Student: What chemical problem does this site pose? The target is ribosome hibernation promoting factor from Kiritimatiellota, and the binder is a 93-residue minibinder.

Target: MQVHITGRHVEISDGIREHIYGKVERTLIDFPRVEDVRIILELQKLVHTAEVLVQGKKIHVEGKASSENMYTSIDDALTKAESQLRKQHQKVQDIHHHPAS

Starting binder: MRRRRRGRRSREQRRRELREAIDDYLMMRLIRRMLVFLEAKIARKRQQVRRGGGGREAERRFRQLKRRYQKRMRRLRRRLRRIQRRMRRRQRQ

Predicted starting complex, target first:
Amino acid sequence: MQVHITGRHVEISDGIREHIYGKVERTLIDFPRVEDVRIILELQKLVHTAEVLVQGKKIHVEGKASSENMYTSIDDALTKAESQLRKQHQKVQDIHHHPAS
Amino acid sequence: MRRRRRGRRSREQRRRELREAIDDYLMMRLIRRMLVFLEAKIARKRQQVRRGGGGREAERRFRQLKRRYQKRMRRLRRRLRRIQRRMRRRQRQ
């Protein structure tokens, strides 16, 4: 899994990078077929937008969110992408994947 | 004019190098967690097959899953080594 973070007209702080890597771990680690995670952050006026593209073997899902807080937008975008992956994961019939909690 | 060009490029290059070092560190942490997770997932699935009484088909599906995860783990370990070498080279500069 590779993570690529890009800012469009916005500087991406070390805190945001650490948050992204932590959230990716919590949301996408269950999907071993994920090979590439691209995260695009944009700030226009007071709207913080995060767009997430997740790709891998027979995987292509997106998640996008906007809010007044970049951390919230990142969390929501990744959660949306995770939801799309869960739908595809069940279709591919990886029934051996069980939440251990 | 010339001062502005020279100073901006040097600072931009230094910031980029620092960003790449932070990303390498964070990616290395993520890969290590993925390896631990994949190993644990194989162990949990093996135990699930044993509790279900096993069976030829269930064991065959388990072996296929294990092989796929082990292949991904080998790719992750190779990538981890490349990142570690890049980090050591960066420290020597």

Tutor: An arginine-rich binder must fit a surface where acidic side chains mingle with arginines and hydrophobic patches. Its first helix lies along the target's D14, R17, E18, Y21 and E25, while its second reaches the target loop around P32. All structures and binding outcomes here are computed, not measured.

Student: The first round is M27Q+E57R. Binder M27 rests against target Y21, and E57 has no lasting contact. Does the variant bind more tightly than the parent sequence?

Tutor: Yes, more tightly in the prediction, and both mutations carry forward. Q27 stays against Y21 and hydrogen-bonds to the backbone of target M1 and V3, while R57 makes no steady contact. The amide is the likelier contributor, though it isn't tested alone.

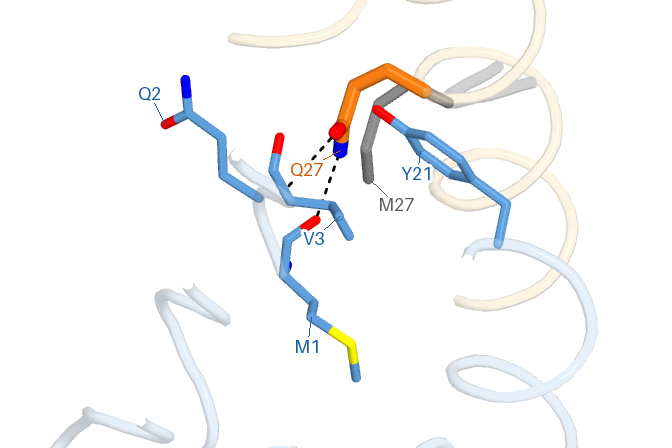
M27Q beside target M1, Q2, V3 and Y21, with the old side chain gray, the new one orange and target residues blue. Only one of the repeated predictions is pictured each time, with dashes for its possible hydrogen bonds; the text follows the consensus of the predictions, so the two can differ.

Student: Would D23T+I31M be a gain or a loss? D23 forms a salt bridge with target R17, and I31 has no regular partner.

Tutor: A large predicted loss, with no reliable placement of the binder. Losing the bridge could matter, but this pair can't assign blame.

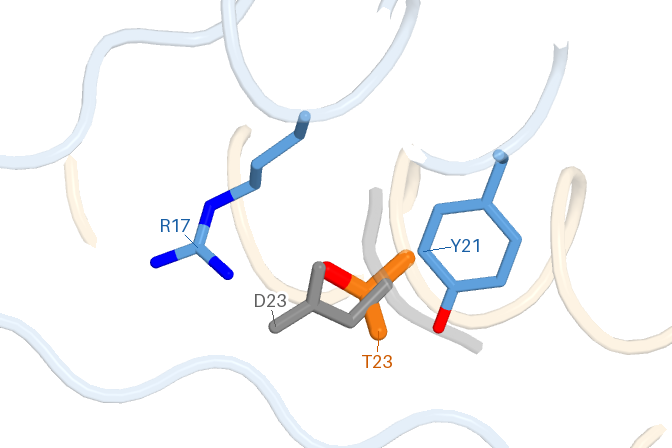
D23T near target R17 and Y21.

Student: Binder R33 pairs with target E25, and R72 lies against target P32 and R33. True or false: R33E+R72G would cost some binding.

Tutor: True, much of the predicted binding is lost, and the pose is uncertain. Glutamate could repel E25, and glycine could loosen the second helix.

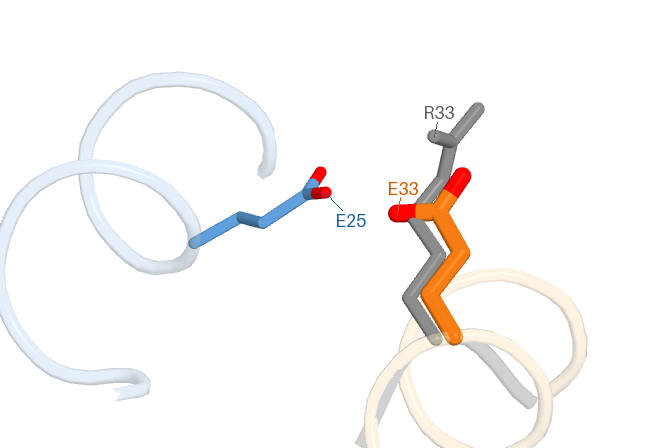
R33E near target E25, with the variant overlaid on the earlier pose.

Student: Does M34K+R68I strengthen or weaken the complex? M34 touches target M1, and R68 sits near the like-charged target R33.

Tutor: It greatly weakens the modelled complex, leaving no dependable pose. I suspect the lysine, which brings charge into hydrophobic surroundings.

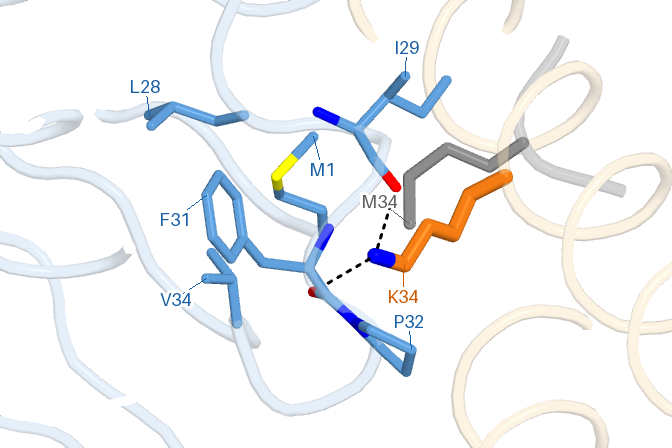
M34K among target M1, L28, I29, F31, P32 and V34.

Student: Is I22H+R33K a downgrade? I22 touches target D14, and binder R33 bridges to target E25.

Tutor: No, essentially a lateral move in the prediction, so the parent sequence stays. K33 keeps the bridge, suggesting either positive side chain serves. H22 hydrogen-bonds to target E18, but contacts loosen elsewhere, including binder L38 against target P32.

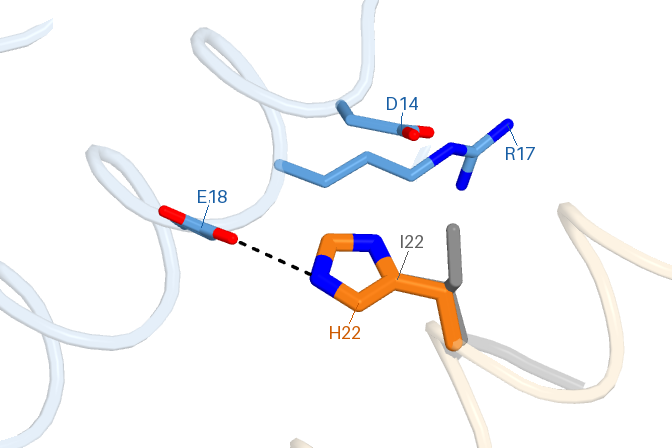
I22H beside target D14, R17 and E18.

Student: F37 leans on target I29 and D30. Does F37H bind more tightly?

Tutor: Yes, it's predicted to, and it joins the parent sequence. Histidine keeps a ring against I29 and adds a hydrogen bond to D30. A polar ring probably suits this partly hydrophobic, partly acidic spot.

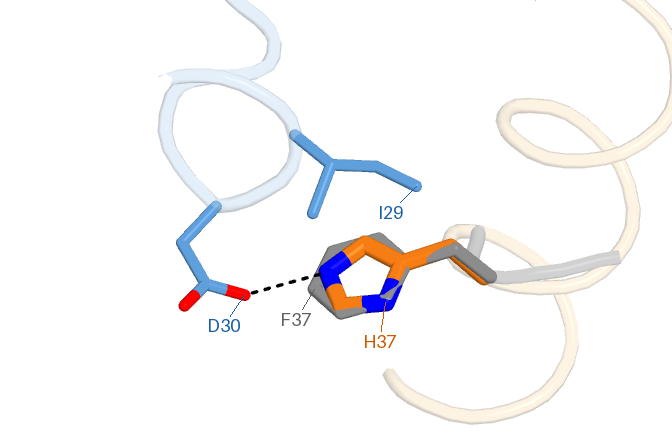
F37H beside target I29 and D30.

Student: Is I22R+R72V a gain or a loss? I22 contacts target D14, and R72 hydrogen-bonds to the backbone of target P32.

Tutor: A predicted loss. R22 forms a salt bridge with D14, but V72 loses hold of the target and the binder shifts. Valine's side chain can't hydrogen-bond, which may outweigh the new bridge.

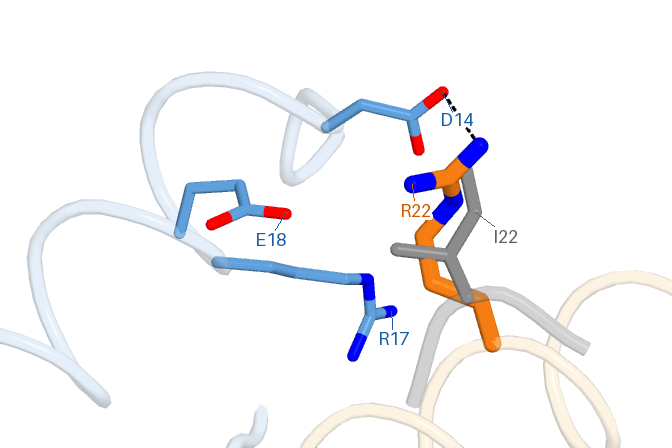
I22R beside target D14, R17 and E18.

Student: True or false: D23T alone, removing the bridge to target R17, would cost binding.

Tutor: False, predicted binding is retained, though without a gain the parent sequence keeps D23. Threonine only grazes target R17 and Y21, while binder H37 adds contacts with target I29 and D30. The bridge seems dispensable here.

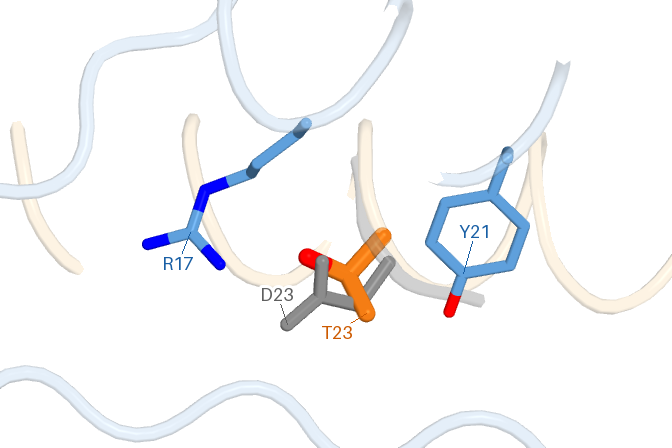
D23T near target R17 and Y21.

Student: R15 pairs with target E11, and I22 touches target D14. Does R15L+I22K strengthen or weaken the complex?

Tutor: Neither, as modelled, so it isn't kept. L15 loses contact, while K22 bridges to target E18. One charge pair may simply replace another.

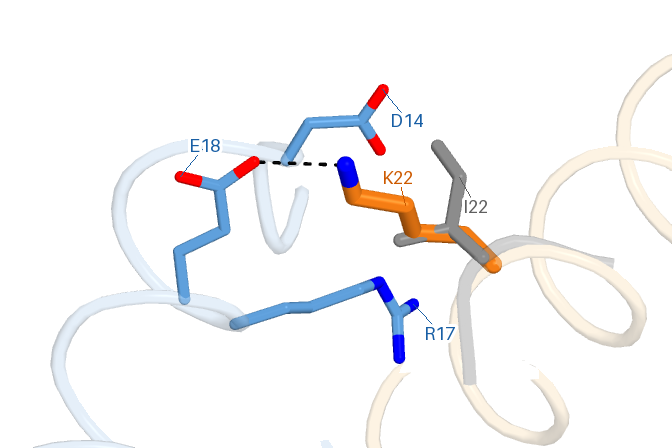
I22K beside target D14, R17 and E18.

Student: Should I consider Q47R+R75K a downgrade? Q47 has no steady partner, and R75 bridges to target E35.

Tutor: No, it's computed to be about level, and the parent sequence stands. Neither new residue holds the target, so that bridge apparently adds little.

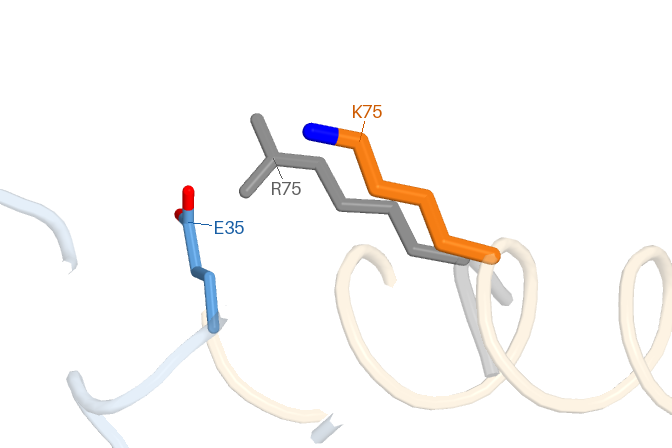
R75K near target E35.

Student: Does R68I+R72H bind more tightly? R68 is near target R33, and R72 hydrogen-bonds to target P32's backbone.

Tutor: Yes, the prediction is tighter, and both are kept. H72 settles against target P32 and R33, while I68 just brushes target D94. Binder R75 loses its bridge to target E35. Less positive charge near the target's R33 plausibly helps, though neither mutation can be credited alone.

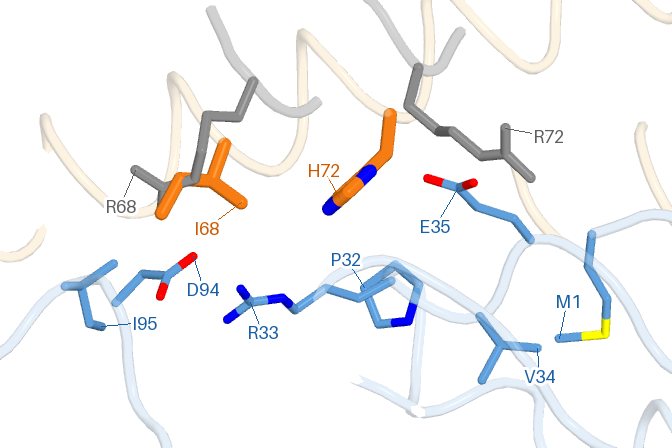
R68I+R72H with target P32, R33, E35 and D94.

Student: L26 nestles among target R17, E18 and Y21, and K41 skims target D30. Would L26R+K41R be a gain or a loss?

Tutor: A large predicted loss, with no trustworthy pose. K41R is conservative, so I suspect the bulky positive charge replacing leucine beside R17.

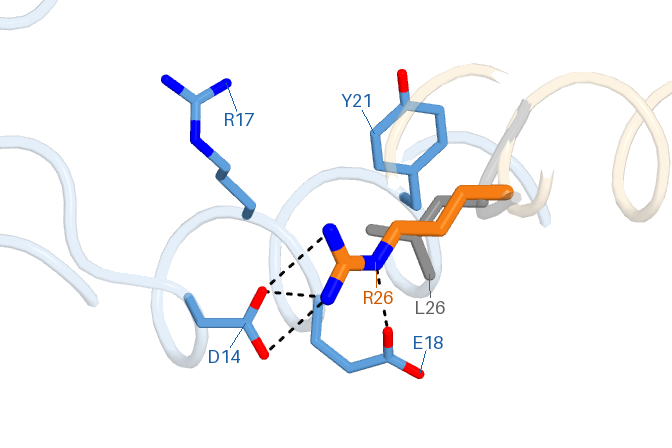
L26R among target D14, R17, E18 and Y21.

Student: True or false: M34K alone, where methionine touches target M1, would cost binding.

Tutor: True, predicted binding falls sharply and the placement is uncertain. This time lysine alone is responsible, probably because its charge is poorly accommodated beside target M1, I29 and P32.

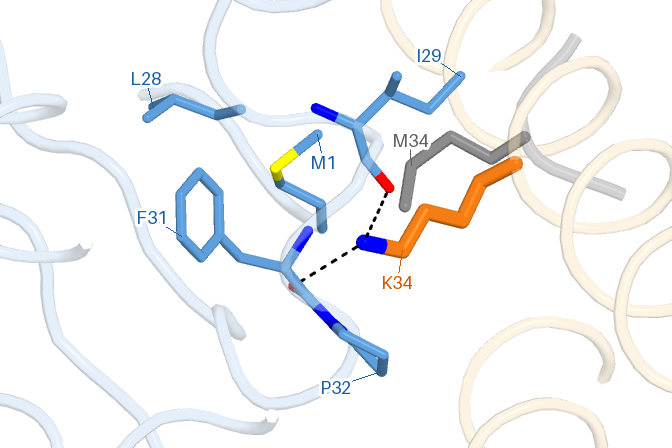
M34K among target M1, L28, I29, F31 and P32.

Student: R19 presses against the like-charged target R17, and I22 touches target D14. Does R19A+I22L strengthen or weaken the complex?

Tutor: It strengthens the predicted complex, and both carry forward. A19 hardly reaches R17, while L22 contacts both D14 and R17. Reduced repulsion and a closer fit could each contribute.

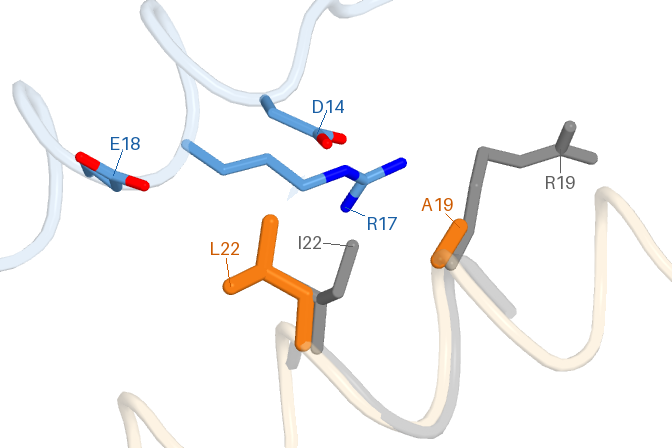
R19A+I22L beside target D14, R17 and E18.

Student: I31 now brushes target M1. Is I31M alone a downgrade?

Tutor: No, a predicted upgrade, and it's kept. The longer, flexible methionine reaches target Q2, which likely helps, and binder R75 comes against target E35. Neither half of D23T+I31M hurts alone in these later parent sequences, and the contacts don't explain that pair's result.

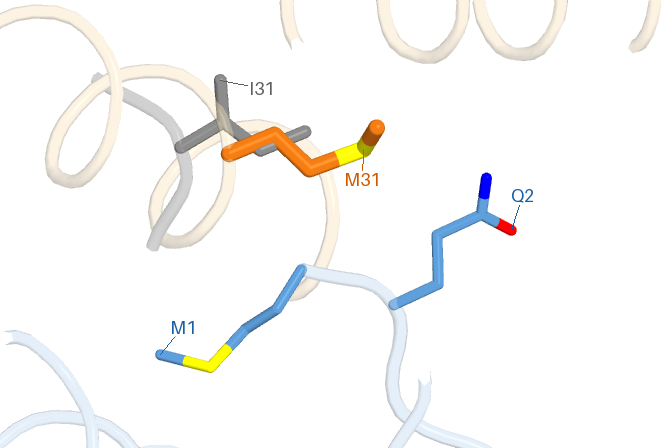
I31M beside target M1 and Q2.

Student: Does L26F, at the leucine among target R17, E18 and Y21, bind more tightly?

Tutor: No, far less tightly in the prediction. F26 touches R17 and Y21 but loses E18. The binder shifts, and despite new contacts elsewhere, its L22 comes away from target D14 and R17. The ring seems too bulky, so hydrophobicity alone isn't enough.

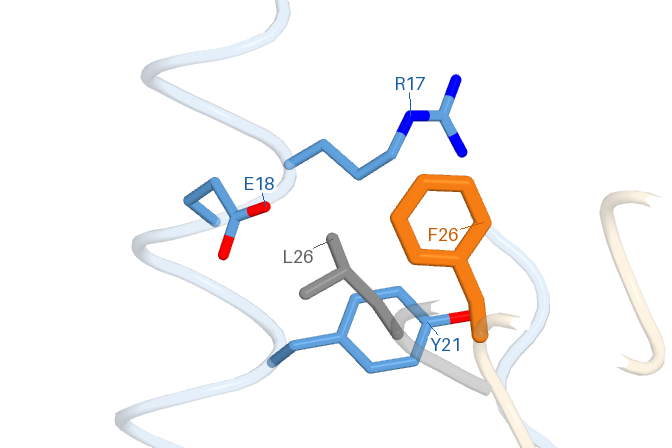
L26F beside target R17, E18 and Y21.

Student: I68 now rests on target P32. Would I68W be a gain or a loss?

Tutor: A predicted loss. Tryptophan touches target P32 and R33, and binder R75 regains its bridge to target E35. Those contacts don't explain the decline, though the large ring may fit awkwardly.

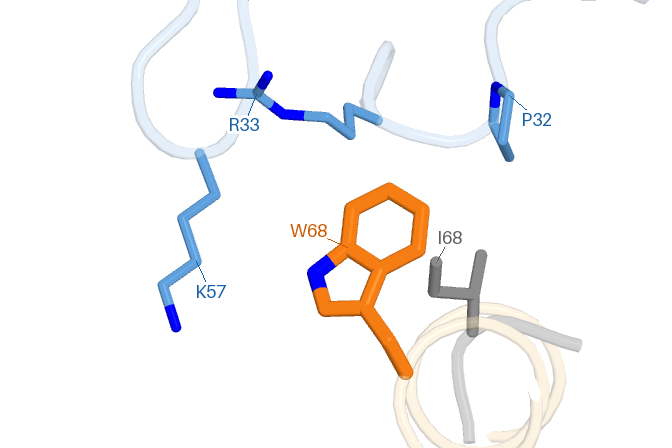
I68W near target P32, R33 and K57, with the old binder overlaid on the new pose.

Student: M34 contacts target M1, I29 and P32, and R61 is near target R33. True or false: M34K+R61E would cost binding.

Tutor: True, the predicted loss is large, with no convincing pose. Glutamate might attract R33, but it doesn't rescue M34K, and its own effect remains unknown.

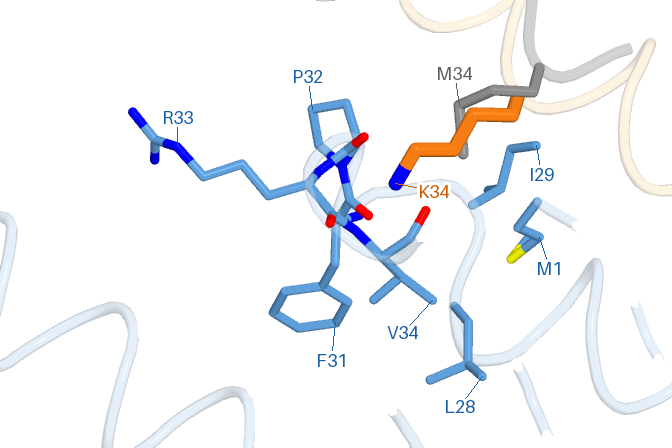
M34K near target M1, I29, P32 and R33, with the variant overlaid on the earlier pose.

Student: Which design comes out best overall?

Tutor: The one carrying R19A+I22L+M27Q+I31M+F37H+E57R+R68I+R72H. It's predicted to bind far better than the start, with a confidently modelled interface.

Final binder: MRRRRRGRRSREQRRRELAEALDDYLQMRLMRRMLVHLEAKIARKRQQVRRGGGGRRAERRFRQLKRIYQKHMRRLRRRLRRIQRRMRRRQRQ

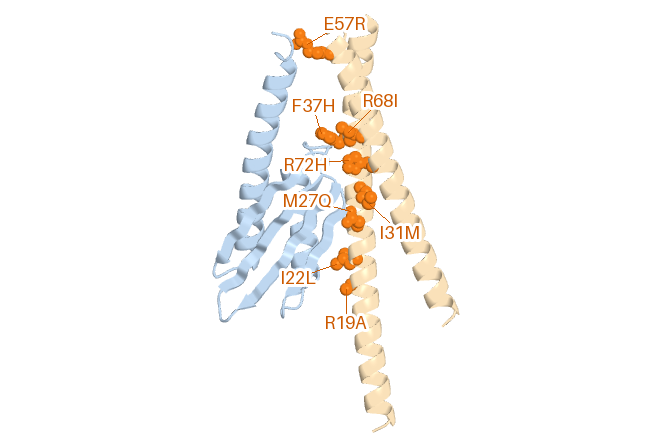
The final complex, with the target pale blue, the binder pale orange and side chains that differ from the start as orange spheres.

Student: So what does this target want from a binder?

Tutor: The predictions favor well-fitted hydrophobic side chains along the first helix: leucine at 26 among target R17, E18 and Y21, methionine at 34 against target M1, I29 and P32, and methionine at 31 reaching target Q2. Binder L22 and L30 extend that surface.

They also favor polar groups with nearby partners: glutamine at 27 for the backbone of target M1 and V3, histidine at 37 for target D30, and arginine or lysine at 33 for target E25. In the final model, binder H72 hydrogen-bonds to target P32's backbone, with I68 alongside.

They argue against lysine at 34, large rings at 26 and 68, and probably arginine at 26 or other positive charge facing target R17 and R33. The salt bridges from binder 23 and 75 appear optional, and variants adding one at 22 bring no predicted gain.